Edits to a minibinder against a Marivirga DUF6438 domain-containing protein

Target, the DUF6438 domain-containing protein from Marivirga: MNIMKYNFYSFALVLLFLMSCKTSSSSTSAQKAEEIFSLNTTSCMGPCPVFELSLYGDKSLVFNGKENTEVSGKHEVVLTDEQFEALLGIIESADWLSLDNEYKTNMMDLPTQKFTYNRKGISKNVSRYGAGPESIANMSDTILTFVQEQVFNK

Starting binder: MYVDILIDGKIYKAIPIILNPYKDLVYLKYYKDGEKKPRAIPIKAKNKKIEKGIYKFKPKGKERKIKILN

Backbone model:
Amino acid sequence: MNIMKYNFYSFALVLLFLMSCKTSSSSTSAQKAEEIFSLNTTSCMGPCPVFELSLYGDKSLVFNGKENTEVSGKHEVVLTDEQFEALLGIIESADWLSLDNEYKTNMMDLPTQKFTYNRKGISKNVSRYGAGPESIANMSDTILTFVQEQVFNK
Amino acid sequence: MYVDILIDGKIYKAIPIILNPYKDLVYLKYYKDGEKKPRAIPIKAKNKKIEKGIYKFKPKGKERKIKILN
């Protein structure tokens, strides 16, 4: 029986175990299920983009292009720091705390944009039907353009 | 500041409005057949410039044509 052989394998196994334990302990820090922003759009009587988008605090993005989008179908990605900061900058160009929960106009056949914002101690749901401040009026187009061009390279 | 539009053989006066979130769409606001609320038809209009011609729209998913007469 070779005692030197067993000691060598035991030592190597302990070293590998310690290195694995140190490197893998941070994987549970993926507490990224918290949605910080979402945007959902509805159809209109023409070529309006219809899509769903969710941004999470771990920088993950879920996008679902449903109609009239250059990116079709459901996509899940983790944004780079640069992409996350740029998208967040677009979102936070609006003063969410000051917004109403609903903006509507007396007109038929418009699409609706539904926003949720949950960040910096603010929790807001905004439904926009053809009205509202300029800060949210263009946000859907700006976000869609950014995501398609800068995240999905379209 | 209105355009004449032809839909299913009937002419309506429409006012172009900018209520949409998308840069190359313009909404045409018009009143259909005595309705109290106006309707909005989105058309493709590069740089928000409306031109005479035929456009498509999809009321309730069915494709139809609109002609801008002026």

All structures and effects described here were computed, not measured in experiments.

1. The first step was P21->N/P38->K. Binder P21 lay against target S140, while P38 touched target M107 and made a backbone hydrogen bond with M108. The pair was predicted to be harmful, and the variant could not be placed reliably on the target. Removing two prolines may have loosened the loops, but neither edit could be blamed individually.

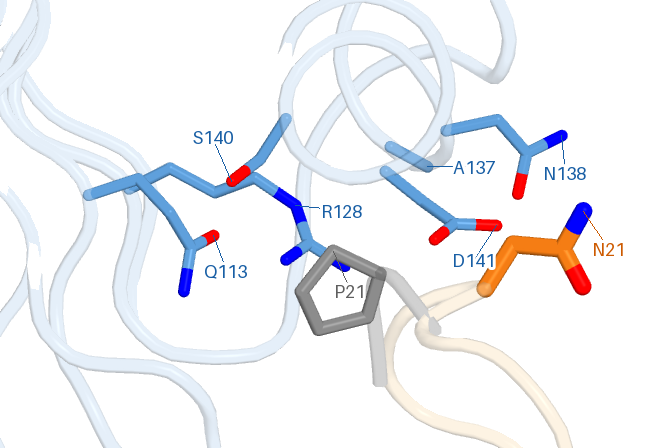
P21->N overlaid on the parent pose near target S140 and D141, with the old side chain gray, the new one orange and target residues blue. Throughout, dashed lines are the polar contacts of just the one model drawn; the text counts only contacts that most of the models share.

2. K37->A/R39->D changed a lysine touching target N106 and M108, and an arginine that met M108 and formed a salt bridge with D109. The prediction was strongly harmful, with no dependable pose. Aspartate would face a like charge at target D109, a plausible cause, though the lysine was lost too.

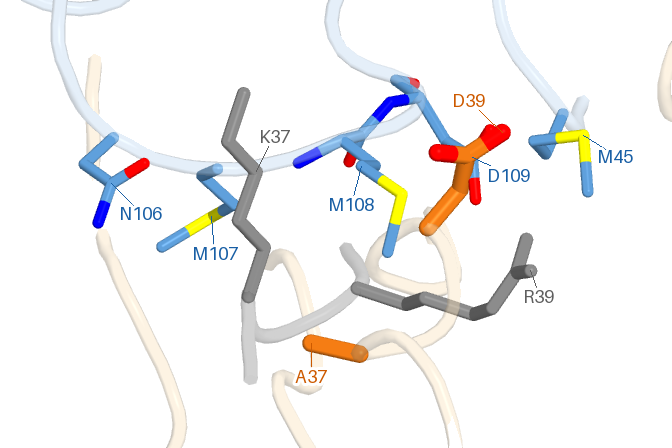
K37->A and R39->D overlaid on the parent pose beside target N106, M108 and D109.

3. Next came Y22->P/F57->L. Binder Y22 contacted target P49, S140 and D141, hydrogen bonding to S140, and F57 rested on target M45. Together the edits were predicted to be very helpful, and this became the parent sequence, the best so far and the base for further edits. P22 sat against target C48 and P49, while L57 only grazed M45. A compact, rigid residue may have suited the loop, although this step could not separate the edits.

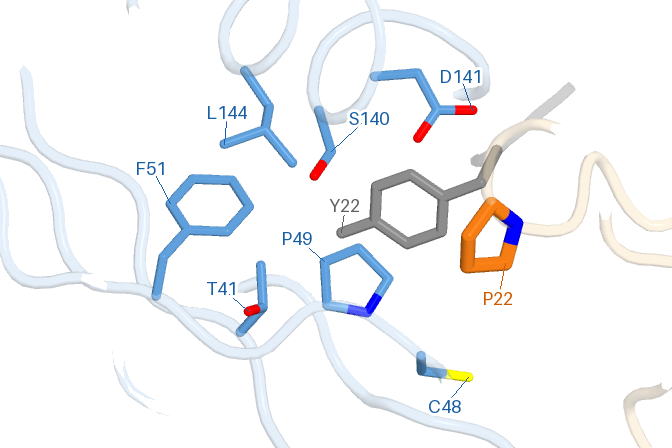
Y22->P near target C48, P49, S140 and D141.

4. P22->S replaced the proline lying against target C48 and P49. It was predicted to be harmful. The serine hydrogen bonded to target N138 instead, while binder K23 lost its backbone bond to D141 and L25 left P47. The new polar contacts apparently did not make up for a shifted, more flexible loop.

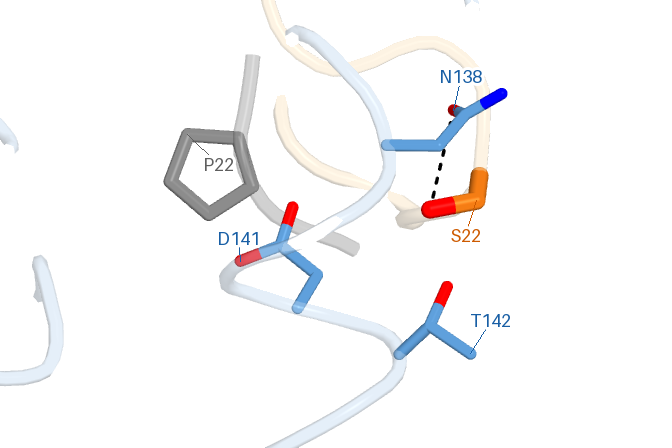
P22->S near target N138 and D141, with the parent binder overlaid on the new pose.

5. N20->K altered a loop asparagine that touched target A137 and hydrogen bonded to N138. This edit was predicted to be very harmful. The lysine gained a salt bridge with target E134, but the N138 bond disappeared and binder L19 lost contact with G130. An exposed charge pair was probably poor compensation for disturbing the loop.

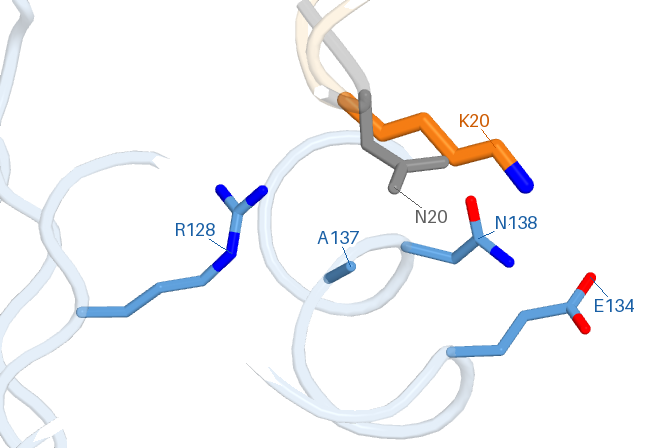
N20->K among target E134, A137 and N138.

6. In Y27->R/K58->E, the tyrosine had covered target L110 and P111, and the lysine had only brushed M45. A strongly harmful effect was predicted, and no reliable complex emerged. Arginine seemed a poor match for that nonpolar patch, though the charge reversal at 58 may also have mattered.

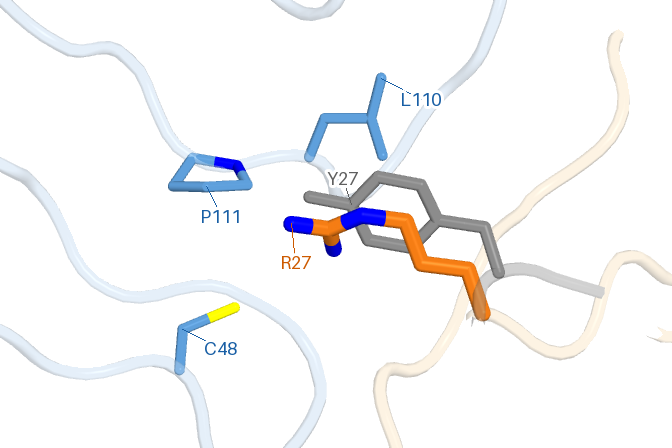
Y27->R beside target L110 and P111.

7. P59->V changed a strand proline that had no consistent target contact in the parent sequence. The edit was predicted to be helpful and was kept. Valine reached target M45, and binder L57 gained contact with G46. A branched hydrophobic residue that favors strands likely seated this edge better against the target loop.

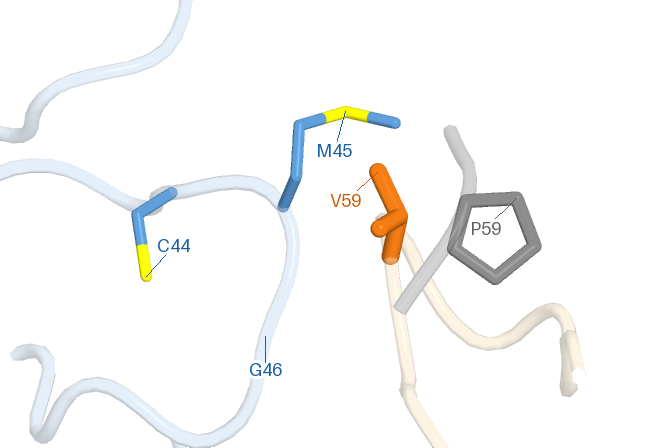
P59->V next to target C44, M45 and G46.

8. P22->Y/E35->D edited the proline touching target P49 and a glutamate touching M108. The combination was predicted to be very harmful. Tyrosine added contacts with target S140 and D141, while aspartate scarcely reached M108. Binder L19 lost T105 and L110, and N20 lost a backbone bond to R128, suggesting a displaced loop.

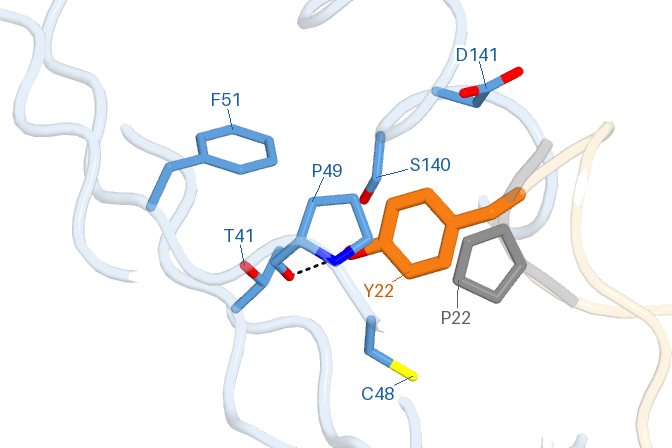
P22->Y near target P49, S140 and D141.

9. P22->Y was then made alone, again replacing the proline at target P49. It too was predicted to be very harmful. The ring reached target P49, F51, S140 and D141, but binder L19 lost T105 and N20 lost E134. Since both serine and tyrosine fared worse, proline's hold on the loop shape probably mattered more than extra contacts.

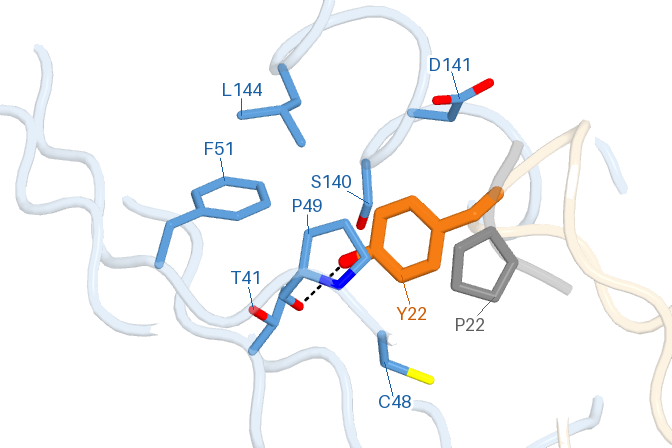
P22->Y among target P49, F51, S140 and D141.

10. P42->Y replaced a proline nestled against target C44, M45, G46 and C48. The predicted effect was strongly harmful. Tyrosine kept C44 and C48, reached P111 and made a backbone bond with M45, but binder L19 and N20 lost their contacts with T105, R128 and E134. The larger ring may have shifted the whole binder.

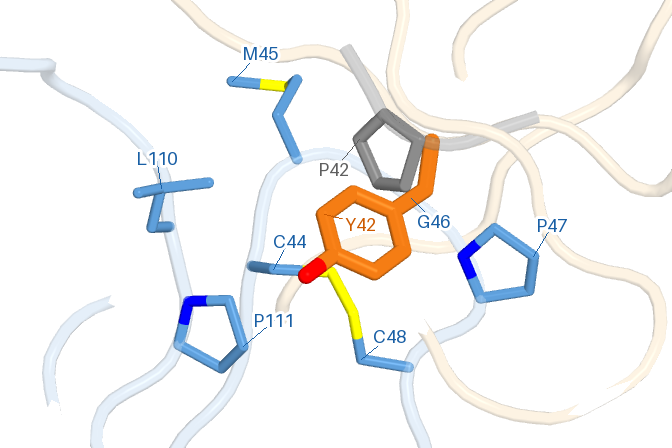
P42->Y between the target's C44 to C48 loop and P111.

11. L25->F/V59->Q changed the leucine against target P47 and C48 and the valine against M45. These edits were predicted to be very harmful. Phenylalanine kept only P47, glutamine still touched M45, and binder N20 lost its bond to R128. Extra bulk at 25 or polarity at 59 could have been responsible.

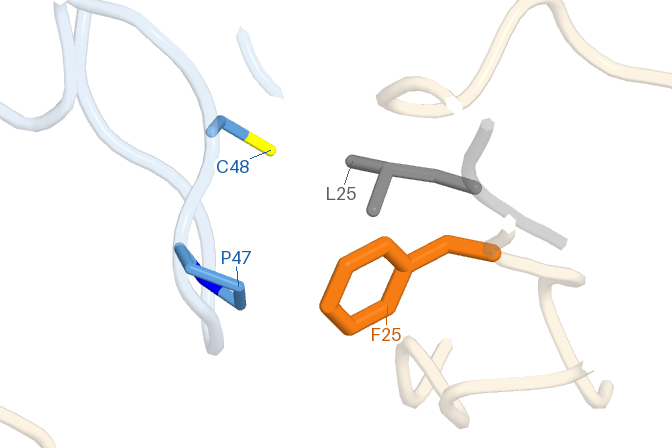
L25->F beside target P47 and C48.

12. L57->Y replaced a leucine touching target M45 and G46. It was predicted to be helpful and gave the new parent sequence. Tyrosine lay along target G46 and P47, binder P42 and V59 extended their contacts on that loop, and K60 gained a backbone bond to E67. A flat ring likely suited the exposed glycine and proline surface.

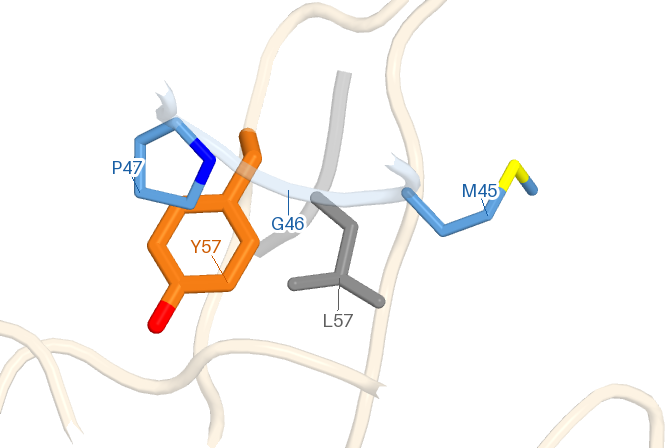
L57->Y along target M45, G46 and P47.

13. N20->T/R39->Y came next. The asparagine touched target E134 and A137 and made a backbone bond to R128, while the arginine touched M108 and paired with D109. The pair was predicted to be strongly harmful. Threonine met A137 and N138 without the R128 bond, and tyrosine touched M108 and D109 but could not form a salt bridge. Either loss might explain the result.

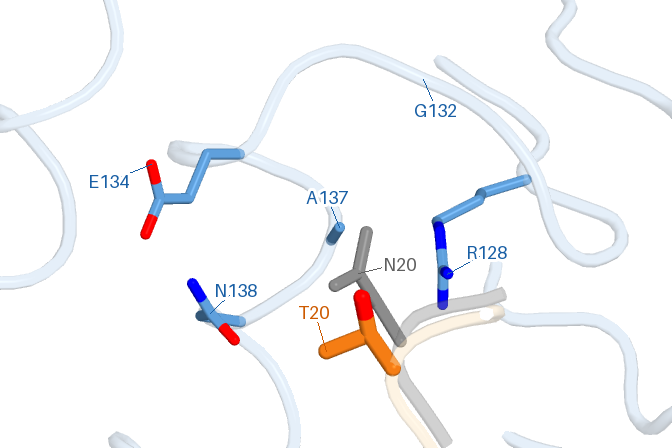
N20->T near target R128, E134, A137 and N138.

14. L19->T/K58->H altered a leucine contacting target T105, L110 and G130, with a backbone bond to R128, and a lysine skimming G46, E67 and N68. The change was predicted to be very harmful. Threonine kept only the backbone bond, and histidine made no lasting contact. Lost hydrophobic packing at 19 seemed the likelier cause, though it was not isolated.

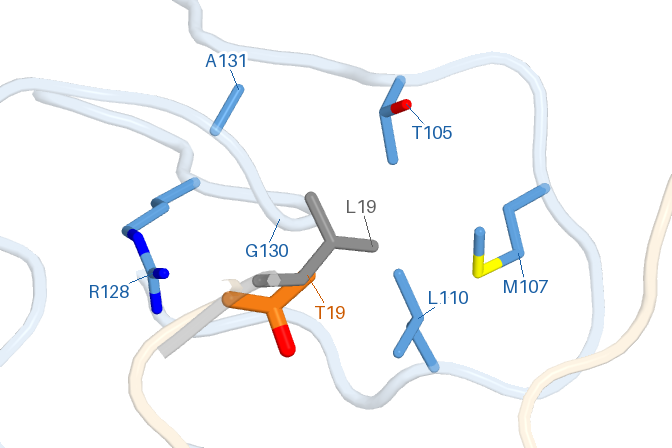
L19->T among target T105, L110, R128 and G130.

15. Y27->S removed the ring covering target L110 and P111. By itself, this was predicted to be very harmful, leaving no trustworthy pose. Like arginine earlier, serine probably could not replace an aromatic face on this nonpolar patch.

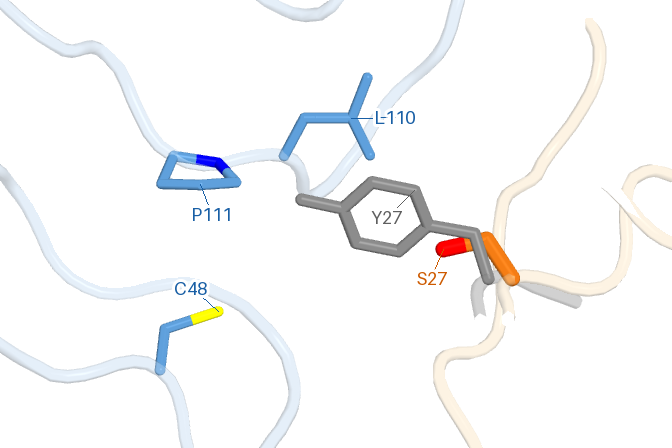
Y27->S beside target L110 and P111.

16. In A40->E/K60->R, the alanine had touched target L110 and made a backbone bond with M108, and the lysine had touched S43 and made one with E67. The outcome was predicted to be strongly harmful, and the binder's placement became uncertain. Putting a larger, charged group beside L110 was the more obvious suspect, but the edits were not separated.

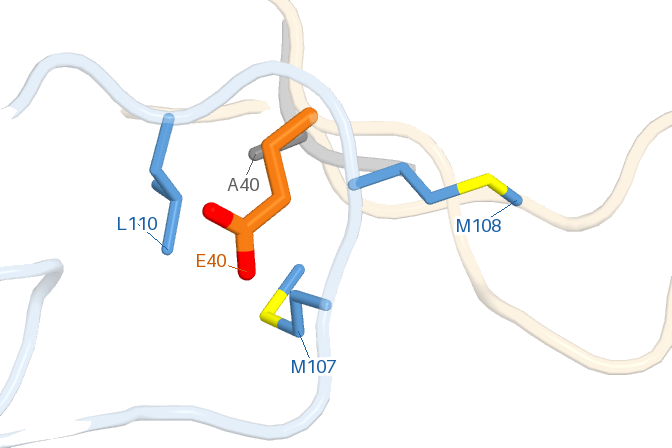
A40->E overlaid on the parent pose near target M107, M108 and L110.

17. I17->Y changed an isoleucine resting on target M107. A very harmful effect was predicted. Tyrosine still touched M107, but binder P22 lost C48, Y27 lost P111 and K60 lost its bond to E67. The local contact did not explain this, though the added bulk may have tilted the binder.

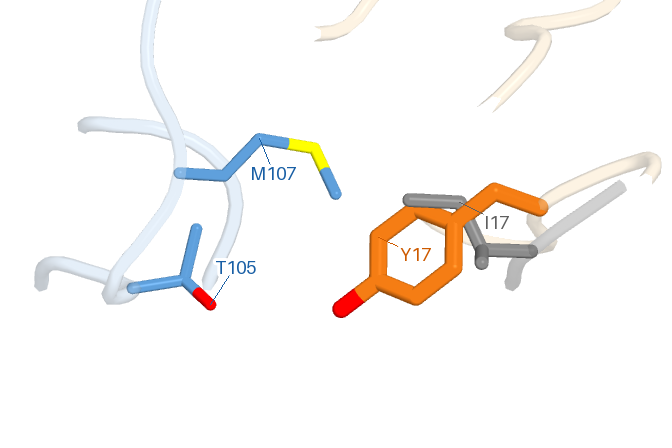
I17->Y beside target T105 and M107.

18. P42->Y was tried in the current parent sequence, where the proline touched every target residue from C44 to C48. Again the prediction was very harmful. Tyrosine reached target L110 and P111 and bonded to the M45 backbone, but left G46 and P47. Binder I17 lost M107, and L19 lost L110 and its R128 bond, suggesting too little room for the ring.

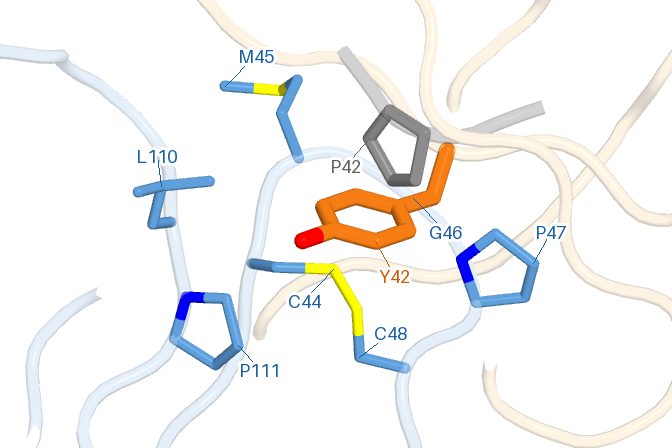
P42->Y near target C44, M45, C48, L110 and P111.

19. V59->E replaced the valine against target M45 and G46. It was predicted to be strongly harmful. Glutamate kept only M45, and binder N20 lost its bond to R128. Like glutamine earlier, it was probably too polar for this spot, and its charge may also have been unwelcome near target E67.

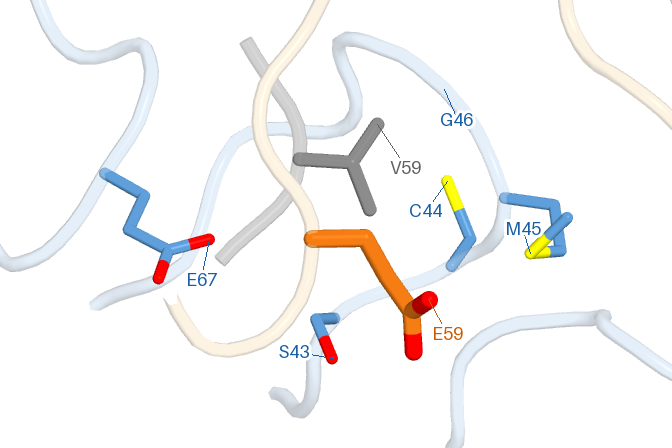
V59->E near target M45, G46 and E67.

The best design carried Y22->P, F57->Y (by way of leucine) and P59->V, and was predicted to be far better than the start.

Final binder: MYVDILIDGKIYKAIPIILNPPKDLVYLKYYKDGEKKPRAIPIKAKNKKIEKGIYKYKVKGKERKIKILN

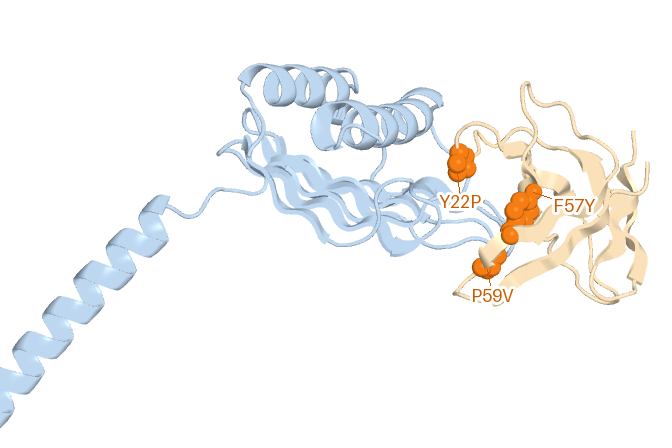
The final complex, with the target pale blue, the binder pale orange and the side chains that differ from the start as orange spheres.

The predictions favored close, mostly nonpolar cover of two target loops. Along target C44 to P49, they favored prolines at binder 22 and 42, tyrosine over leucine at 57 and a compact hydrophobe at 59. Around target M107 to P111, they favored aromatic Y27 and aliphatic I17. Edits made only in pairs gave weaker support for keeping L19 and L25, a small A40, and a positive R39 facing target D109.

Binder N20 was best left alone, and the final model retained backbone hydrogen bonds to target E67, M108, R128 and D141. The predictions argued against tyrosine at 17, 22 or 42, lysine at 20, serine at 22 or 27, and glutamate at 59. A new hydrogen bond, salt bridge or larger contact patch was generally not predicted to help when the neighboring residues lost their fit.